# Changing a nanobody against acetyl-CoA carboxylase

The target is acetyl-CoA carboxylase from Pediococcus argentinicus, possibly just one domain of it. The site spans a set of strands with adjoining loops and a helix, mixing aromatic, acidic and basic side chains.

Target sequence: MNDDISIIWGRVEQLFKHKYQTMYWIEVYNDRFDDTYNFFFYAKEKFGRQRSIPLHTVKDYHLEHLEGIIDELKKRTQLTIKFGGFDKLYWPKSQKLIQRKASEVE

The binder is a 113-residue nanobody, numbered sequentially rather than by an antibody scheme.

Starting sequence: DVQLQASGGGSVQAGGSLRLSCVASQNVLSNFPGGWYRQVPGSQRERVALIAFDDTEYAGSVEGRFTISRDNAKNSIYLQMNNLKPEDSAVYYCRAVTFKEYWGQGTQVTVSS

The predicted pose of the binder on its target:
């Protein structure tokens, strides 16, 4: 089993409470200093402060592995996933440029 | 603005111990990825110890001698350094990683034979 996705999704499920007037999203940070991918959960209430909550640090520093995690996350959630520190990098399987973007809300 | 304040460095003879502290001005060290790094002049900073949640990892050269820990209530991380060697002499920096990175100003550790 891929322990990374299980940990990430399990913590997202615990944190995502569908509160009124609250935006939620996930950020993935490419830590080129530690050779890790860091996942964070964000919640922003309309008239409140933004909260950042760590989800998991992926130590398997291969972009193909990360792409697999992202693909699995997108099957399980509609939350926006934003990427930081991936400038000029491409996903190995899809060959698409990795850019900071909002996921579509359905 | 977030500031990390590193302290606890000093001079010690080989075989001795020191305890480094890093205190954050905001809550950026509670379960967030962070750690300790060291640098000698003319070299790149090297990883010494990492912490995220309760998961820790050490450079091979310090494993068994150094211990990283965290006190979420004090917004702090620590590095306990035992059985110090002259090659451990360096400026030690703490780091916190959120949606961006933060660095402490460094604290000097000098180990004499």
């Amino acid at each position: 089993m891929n322990d990374d996705i299980s940990i990430i999704w399990g913590r997202v499920e615990q944190l995502f409470k569908h509160k009124y007037q609250t935006m939620y999203w996930i950020e993935v940070y490419n830590d080129r200093f530690d050779d890790t991918y860091n996942f964070f959960f964000y919640a922003k209430e309309k008239f409140g402060r933004q909260r950042s909550i760590p989800l998991h640090t992926v130590k398997d520093y291969h972009l193909e592995h990360l792409e697999g995690i992202i693909d699995e996350l997108k099957k399980r959630t509609q939350l926006t996933i934003k990427f930081g520190g991936f400038d000029k990098l491409y996903w190995p399987k899809s060959q698409k440029l990795i850019q900071r973007k909002a996921s579509e809300v359905e | 603005d977030v500031q990390l304040q590193a302290s606890g460095g000093g001079s010690v003879q080989a075989g001795g111990s020191l305890r480094l502290s890093c205190v954050a001005s905001q809550n950026v060290l509670s379960n967030f990825p962070g750690g300790w790094y060291r640098q000698v002049p003319g070299s790149q900073r090297e990883r010494v110890a990492l912490i995220a949640f309760d998961d820790t990892e050490y450079a091979g050269s310090v494993e068994g001698r150094f211990t990283i820990s965290r006190d979420n209530a004090k917004n702090s991380i620590y590095l306990q350094m035992n059985n110090l060697k002259p090659e451990d002499s360096a400026v030690y920096y703490c780091r916190a990683v959120t949606f961006k990175e933060y660095w402490g100003q460094g604290t000097q550790v000098t180990v004499s034979s």

Every structure here is computed, and each effect on binding is a judgment drawn from a predicted interface, not a measurement. Each mutant is built on, and compared with, the best design so far.

## F53R, D55H, R95Y and V97P

The binder's Phe53 rests on the target's Arg11, Pro54 and Leu55, and its Asp55 pairs with target Lys59. Binder Arg95 forms salt bridges with target Asp31 and Asp34, while binder Val97 contacts target Tyr29. Do F53R, D55H, R95Y and V97P weaken or strengthen predicted binding?

They weaken it greatly, leaving no reliable pose. Lost charge pairs may contribute, but no single change can be blamed.

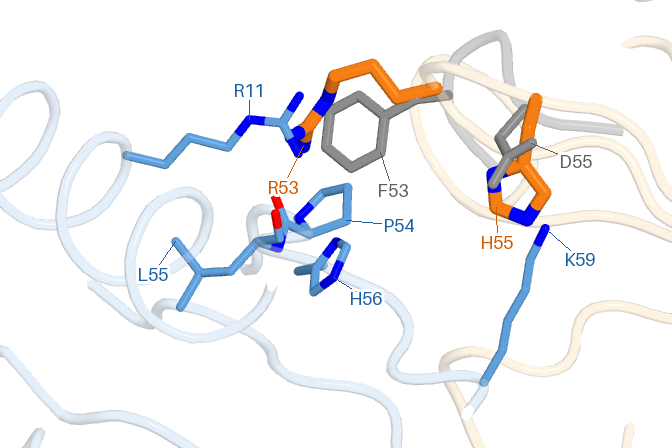
F53R and D55H, overlaid on the earlier pose near target Arg11, Pro54 and Lys59, with old side chains gray, new ones orange and target residues blue. The close-ups each come from a single predicted structure, whose polar contacts are dashed; the text follows the consensus of the predictions, so the two can differ.

## T56W, R95N, F99V and E101Y

Beside Arg95's salt bridges, the binder's other contacts here are faint: Thr56 with target Lys59, and Phe99 and Glu101 around target Tyr29. Could you tell me whether T56W, R95N, F99V and E101Y improve predicted affinity?

No, it drops sharply, and the mutant cannot be placed with confidence. Arg95 is a suspect, having had the most substantial contacts.

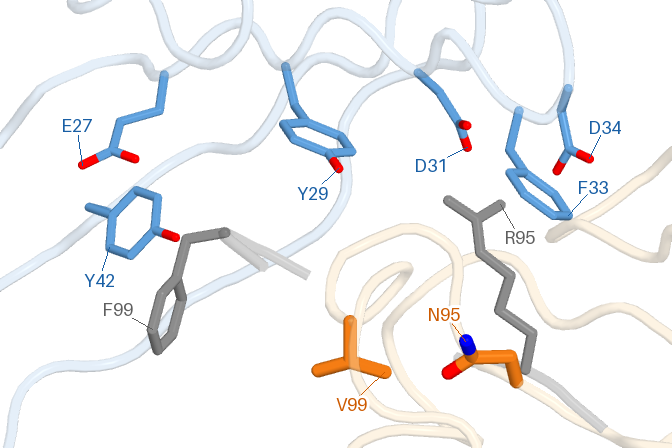
F99V and R95N, overlaid on the earlier pose near target Tyr29, Asp31 and Asp34.

## F53P

The binder's Phe53, in CDR2, lies against target Arg11, Pro54 and Leu55. In which direction does F53P shift predicted affinity?

Neither; it is about unchanged, and the starting design stays. Proline only grazes that patch, but binder Asp54 gains a salt bridge to target Arg11 and a hydrogen bond to target His56, which may compensate.

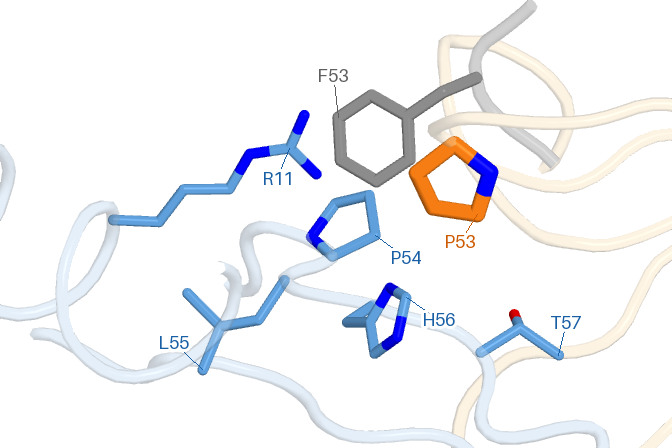
F53P beside target Arg11, Pro54, Leu55 and His56.

## F53K

F53K replaces the same ring, next to target Arg11, with lysine. Does it weaken the modelled interaction?

Yes, severely, and no dependable pose emerges. Since proline is tolerated, losing the ring seems an insufficient explanation; a positive charge near Arg11 is the likelier problem.

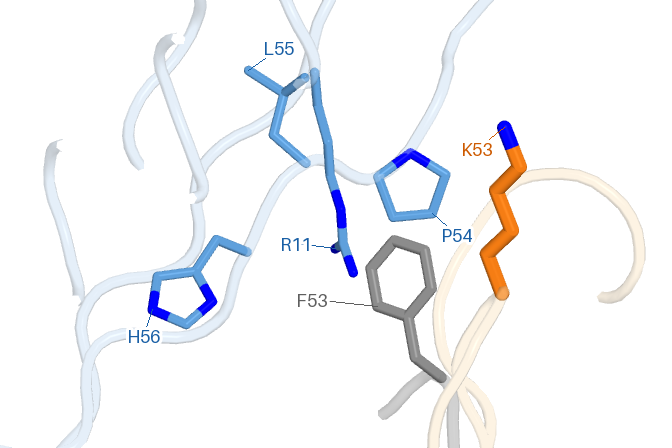
F53K beside target Arg11, Pro54 and Leu55.

## D55G

The binder's Asp55, in CDR2, forms a salt bridge with target Lys59. Is the nanobody expected to bind worse after D55G?

Yes, far worse, and its placement becomes uncertain. Glycine offers no polar side chain and may also loosen the loop.

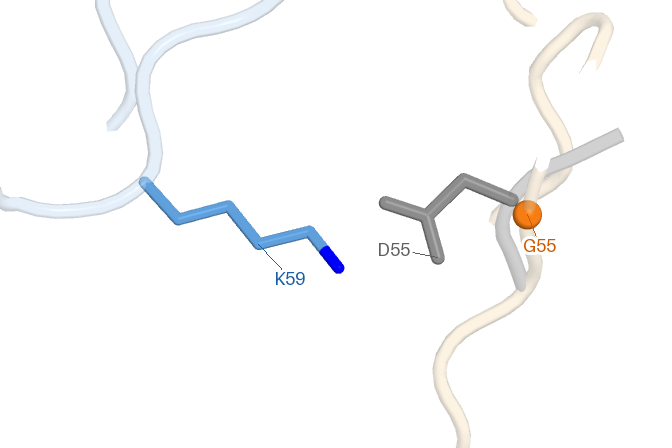
D55G, overlaid on the earlier pose near target Lys59.

## N31W

The binder's Asn31, in CDR1, just brushes target Pro54. Does N31W weaken or strengthen predicted binding?

It weakens it. Tryptophan likewise only brushes Pro54, and binder Pro33 loses contact with target Asn38. The bulk may disturb the loop while adding no useful packing.

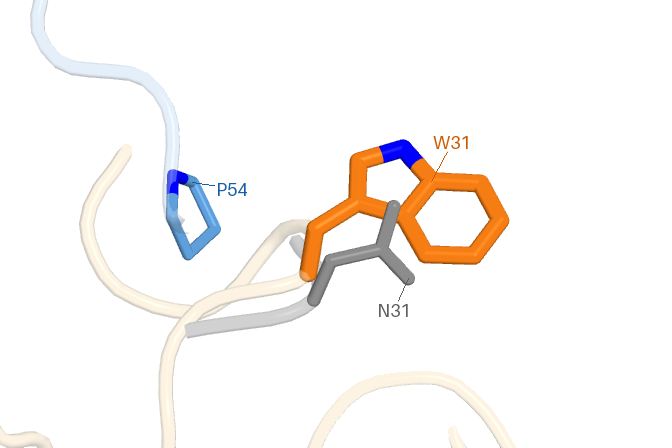
N31W beside target Pro54.

## F32K

The binder's Phe32, in CDR1, sits against target Phe40, Ser52 and Pro54. Can you say whether F32K improves predicted affinity?

No, it falls steeply, with no trustworthy pose. This largely nonpolar patch probably accommodates a charge poorly.

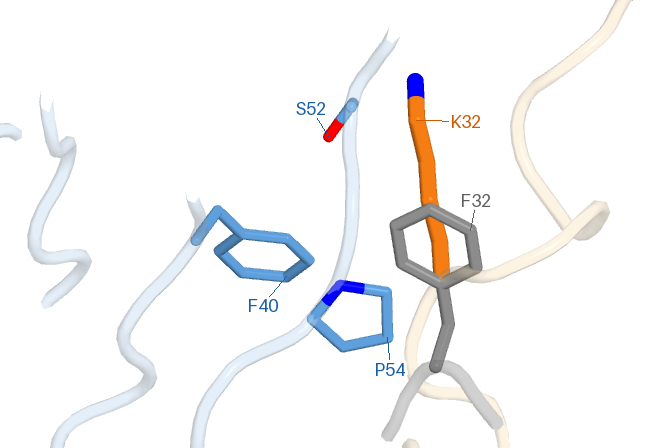
F32K beside target Phe40, Ser52 and Pro54.

## F32H, F53V, D55G and V97I

The binder's Phe32 and Phe53 both contact target Pro54, its Asp55 pairs with target Lys59, and its Val97 meets target Tyr29. Which way do F32H, F53V, D55G and V97I move predicted affinity?

Downward, and the pose is unresolved. D55G, harmful alone, could account for the decline.

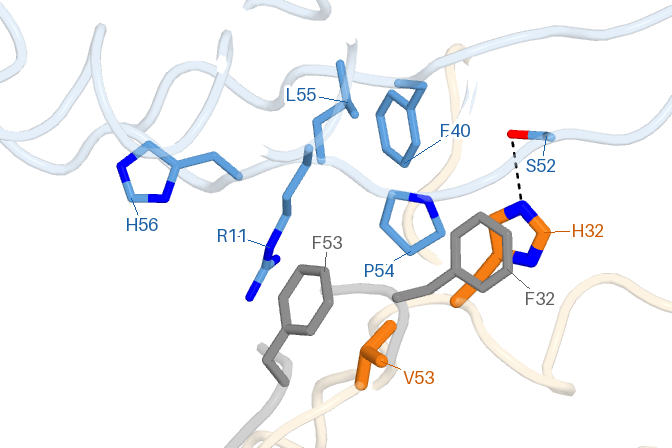
F53V and F32H near target Arg11, Phe40 and Pro54.

## R95N

The binder's Arg95, in CDR3, bridges target Asp31 and Asp34 and leans on target Phe33. Does R95N alone weaken the computed interaction?

Yes, greatly; no convincing pose remains. Short, neutral asparagine presumably cannot serve this acidic pair, which could also explain both earlier mutants lacking Arg95.

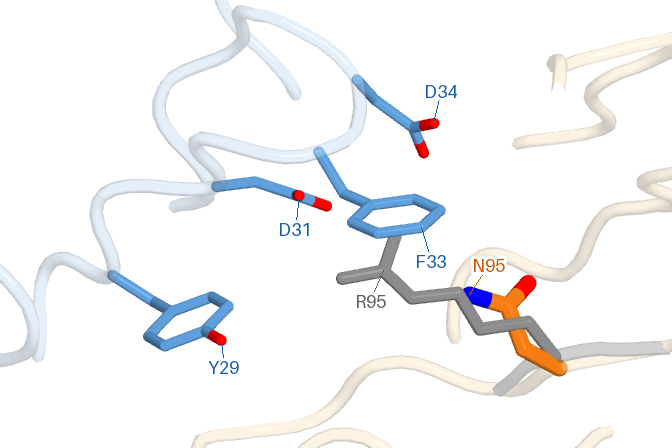
R95N, overlaid on the earlier pose near target Asp31, Phe33 and Asp34.

## F32H, F53A, D55G and V97I

F32H, F53A, D55G and V97I again alter the binder's contacts with target Pro54, Lys59 and Tyr29, now with alanine at 53. Is this mutant predicted to bind worse than the best design so far?

Yes, far worse. The valine version loses less, hinting that nonpolar bulk at 53 helps in this combination, though neither has a reliable pose.

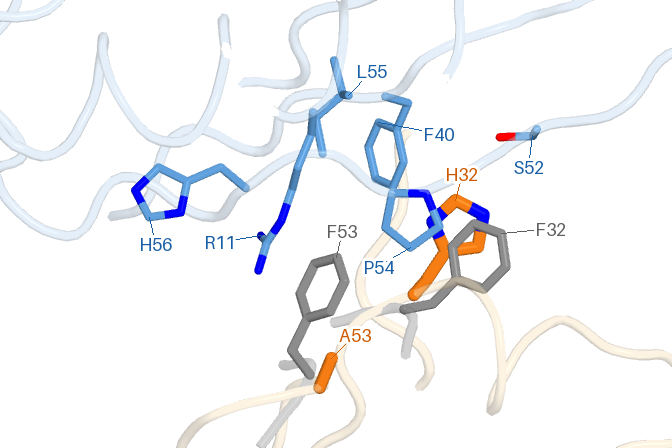
F32H and F53A, overlaid on the earlier pose near target Arg11, Phe40 and Pro54.

## T98W

The binder's Thr98, in CDR3, lightly touches target Tyr29 and Phe40. Does T98W weaken or strengthen predicted binding?

It weakens it. Tryptophan contacts and hydrogen-bonds to target Ser52, but binder Phe32 loses its contact there. The ring may simply displace existing packing.

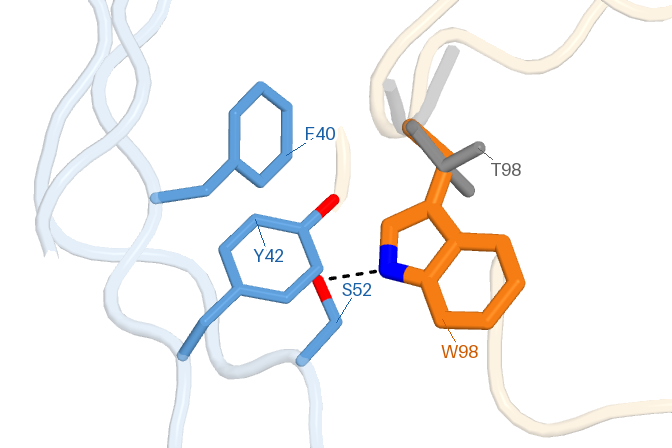
T98W near target Phe40, Tyr42 and Ser52.

## P33K

The binder's Pro33, in CDR1, rests on target Asn38 and Phe40. Would you say P33K improves predicted affinity?

Yes, and this mutant becomes the best design so far. Lys33 forms salt bridges with target Asp31 and Asp34 and hydrogen-bonds to target Asn38, so added positive charge appears to suit the acidic pair. Nearby contacts rearrange: binder Phe32 gives up its packing, binder Asn31 engages target Ser52, and binder Ala52 meets target Pro54.

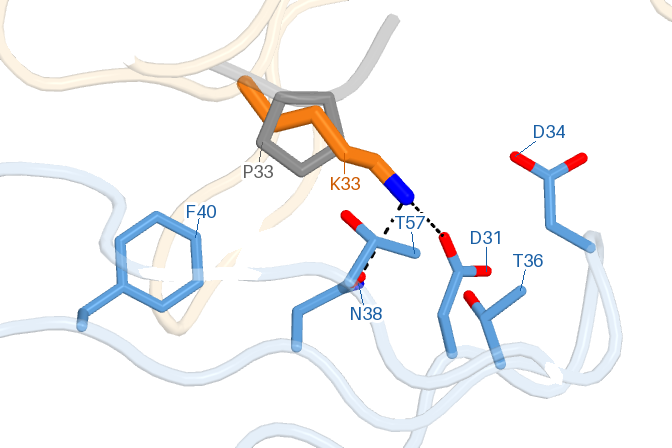
P33K near target Asp31, Asp34, Asn38 and Phe40.

## F32A

With Lys33 carried forward, the binder's Phe32 only skims target Pro54. In which direction does F32A shift predicted affinity?

Neither; it holds about steady, and Phe32 is kept. Alanine grazes target Phe40 and Pro54, while binder Thr98 loses contact with Phe40. The ring apparently contributes little in this arrangement.

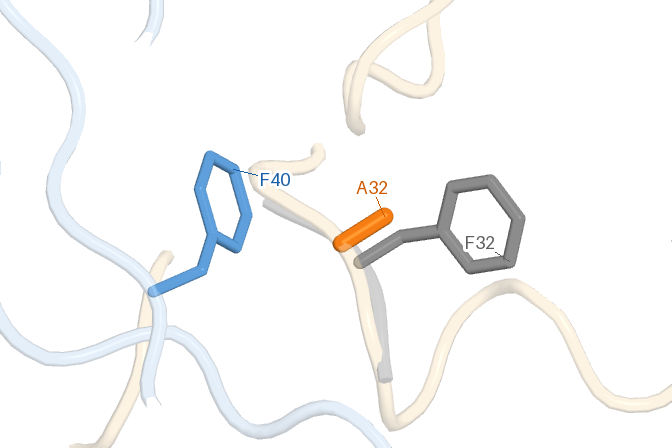
F32A beside target Phe40.

## K33P, G34A, D55G and V97P

The binder's Lys33 holds the acidic pair, and its Gly34 has no lasting contact. Its Asp55 now pairs with target Arg11, and its Val97 skims target Asp31, Asn38 and Phe40. Do K33P, G34A, D55G and V97P weaken the modelled interaction?

Yes, heavily, leaving the pose in doubt. Undoing the helpful lysine and repeating D55G are both plausible causes.

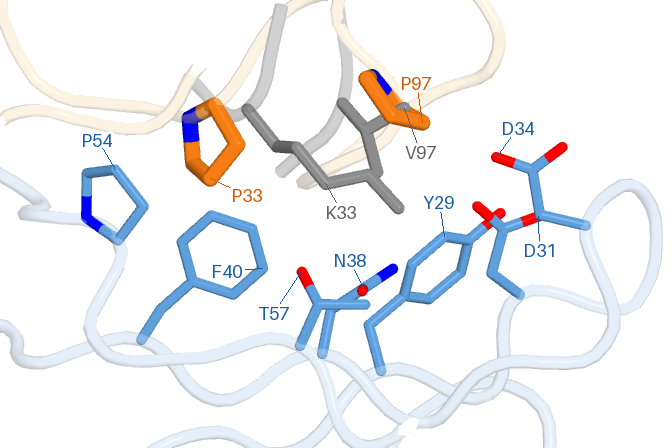
K33P and V97P, overlaid on the earlier pose near target Asp31, Asp34, Asn38 and Phe40.

## F32L, R95H, T98Y and F99L

The binder's Phe32 skims target Pro54 and its Arg95 bridges the acidic pair. Its Thr98 contacts target Phe40, and its Phe99 target Lys101 and Glu104. Is binding expected to be worse after F32L, R95H, T98Y and F99L?

Yes, much worse, with no credible pose. Short, mostly neutral histidine probably cannot replace Arg95, though the other changes may contribute.

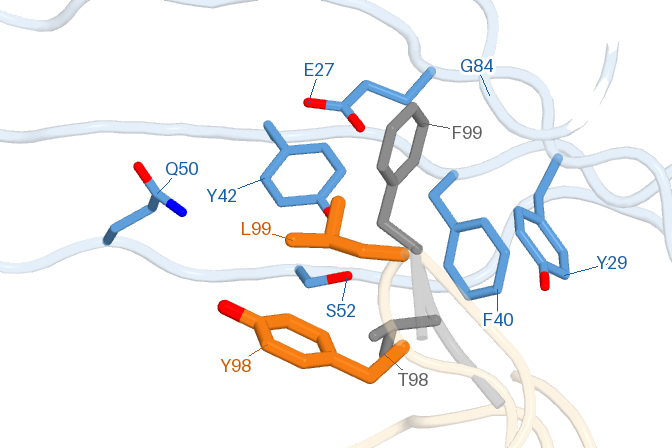
F99L and T98Y near target Tyr29, Phe40 and Tyr42.

## N27W, A52Y, D55Q and V97A

The binder's Asn27 makes no lasting contact, its Ala52 meets target Pro54, its Asp55 pairs with target Arg11, and its Val97 skims target Asp31, Asn38 and Phe40. Do N27W, A52Y, D55Q and V97A weaken or strengthen predicted binding?

They strengthen it greatly, and all four are carried forward. Tyr52 lies across the target strand from Pro54 to Thr57, and Gln55 hydrogen-bonds to Arg11, so a negative charge at 55 seems dispensable here. Trp27 has no steady contact, and Ala97 merely grazes Phe40. Tyrosine's broad packing is an attractive explanation, but no mutant isolates it.

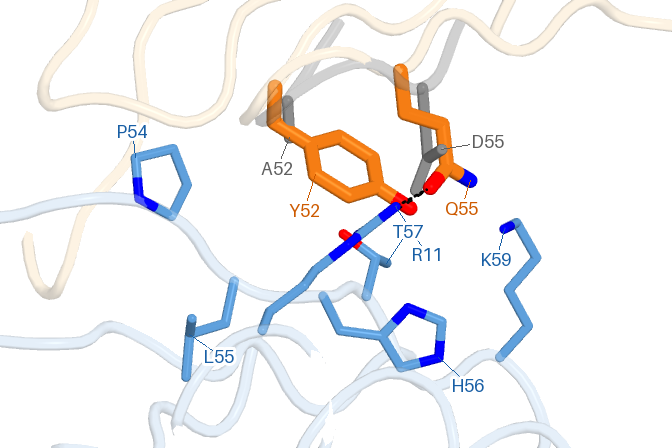
A52Y and D55Q near target Arg11, Pro54, Leu55, His56 and Thr57.

## F32H, G34A, F53P and Q55G

The binder's Phe32 brushes target Phe40 and Pro54, and its Gly34 has no steady partner. Its Phe53 now rests on target Arg11, Leu15 and Ile53, and its Gln55 bonds to Arg11. Could you tell me whether F32H, G34A, F53P and Q55G improve predicted affinity?

No, it drops sharply, and the pose shifts. His32 settles against Phe40 and Pro54, but Pro53 and Gly55 abandon Arg11, and binder Asn31 lets go of target Ser52. Those losses probably outweigh the gains; proline's earlier tolerance need not carry over to this design.

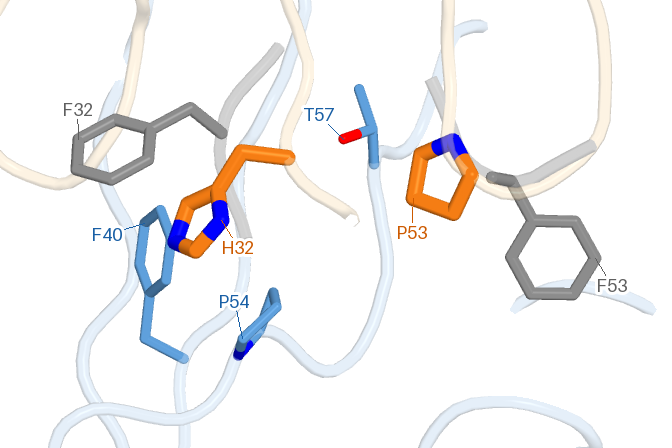
F53P and F32H near target Phe40, Pro54 and Thr57, with the old binder overlaid on the new pose.

## N31L

The binder's Asn31 lies against target Ser52 and hydrogen-bonds to it through backbone. Which way does N31L move predicted affinity?

Steeply downward, with no secure pose. Leucine could in principle keep a backbone bond, so the contacts do not fully explain this. Together with N31W, it suggests the loop prefers a small polar residue here.

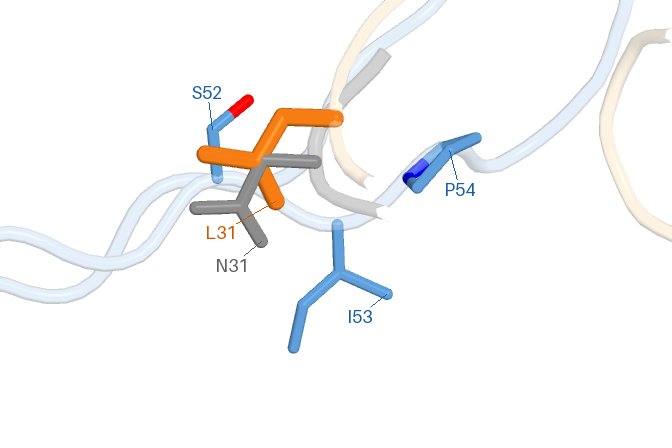
N31L beside target Ser52, Ile53 and Pro54.

## F32Y, Y52R, F53R and F99Y

The binder's Phe32 brushes target Phe40 and Pro54, its Tyr52 covers the Pro54 strand, and its Phe53 adjoins target Arg11. Its Phe99 contacts target Tyr29, Gly84 and Glu104. Do F32Y, Y52R, F53R and F99Y weaken the computed interaction?

Yes, severely, and the mutant cannot be reliably positioned. Trading rings for positive charges near Arg11 echoes F53K, although the blame cannot be divided.

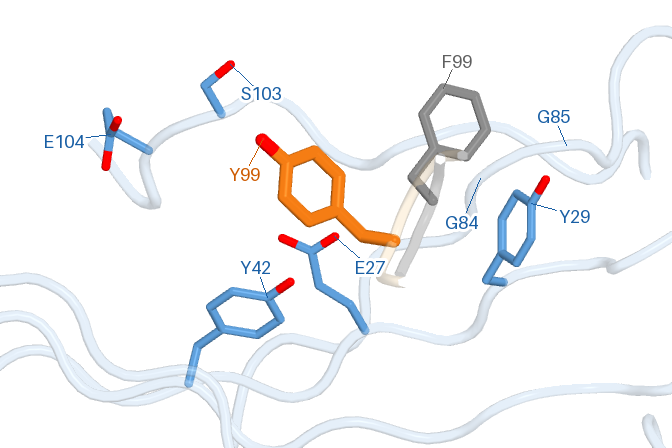
F99Y near target Tyr29, Gly84 and Glu104.

## What this target wants from a binder

The best design overall carries N27W, P33K, A52Y, D55Q and V97A. It has a confidently modelled interface and is predicted to bind far better than the start.

Final sequence: DVQLQASGGGSVQAGGSLRLSCVASQWVLSNFKGGWYRQVPGSQRERVALIYFDQTEYAGSVEGRFTISRDNAKNSIYLQMNNLKPEDSAVYYCRAATFKEYWGQGTQVTVSS

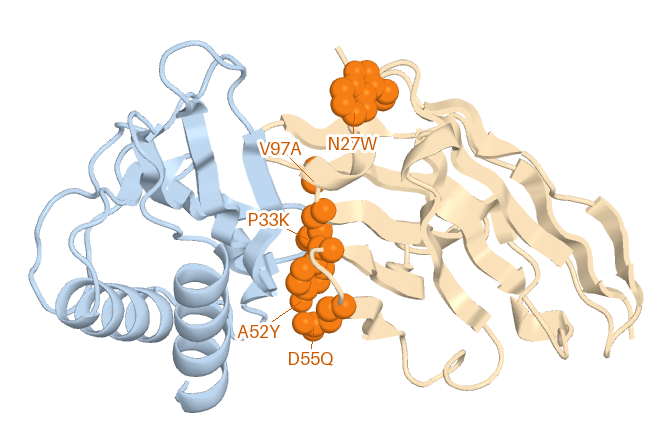
The final complex, with the target pale blue, the binder pale orange and side chains that differ from the start as orange spheres.

Above all, the predictions favor long, positive side chains at binder positions 33 and 95, facing the target's Asp31 and Asp34. The binder's framework supports them, with Tyr37 and Arg47 bonding to Asp34, and Tyr37, Arg45 and Trp103 surrounding target Phe33.

In CDR2, the favored design has aromatic rings at 52 and 53, covering the Pro54 strand and the neighboring helix, though neither ring is shown to be essential. Polar partners complete this side: binder Asp54 and Gln55 for target Arg11, and binder Glu57 for target Lys59. The predictions also favor keeping asparagine at binder position 31, against target Ser52, and threonine at 98, against target Phe40.

They argue against lysine at binder position 32, positive charge at 53, glycine at 55, large nonpolar residues at 31, tryptophan at 98, and giving up Arg95.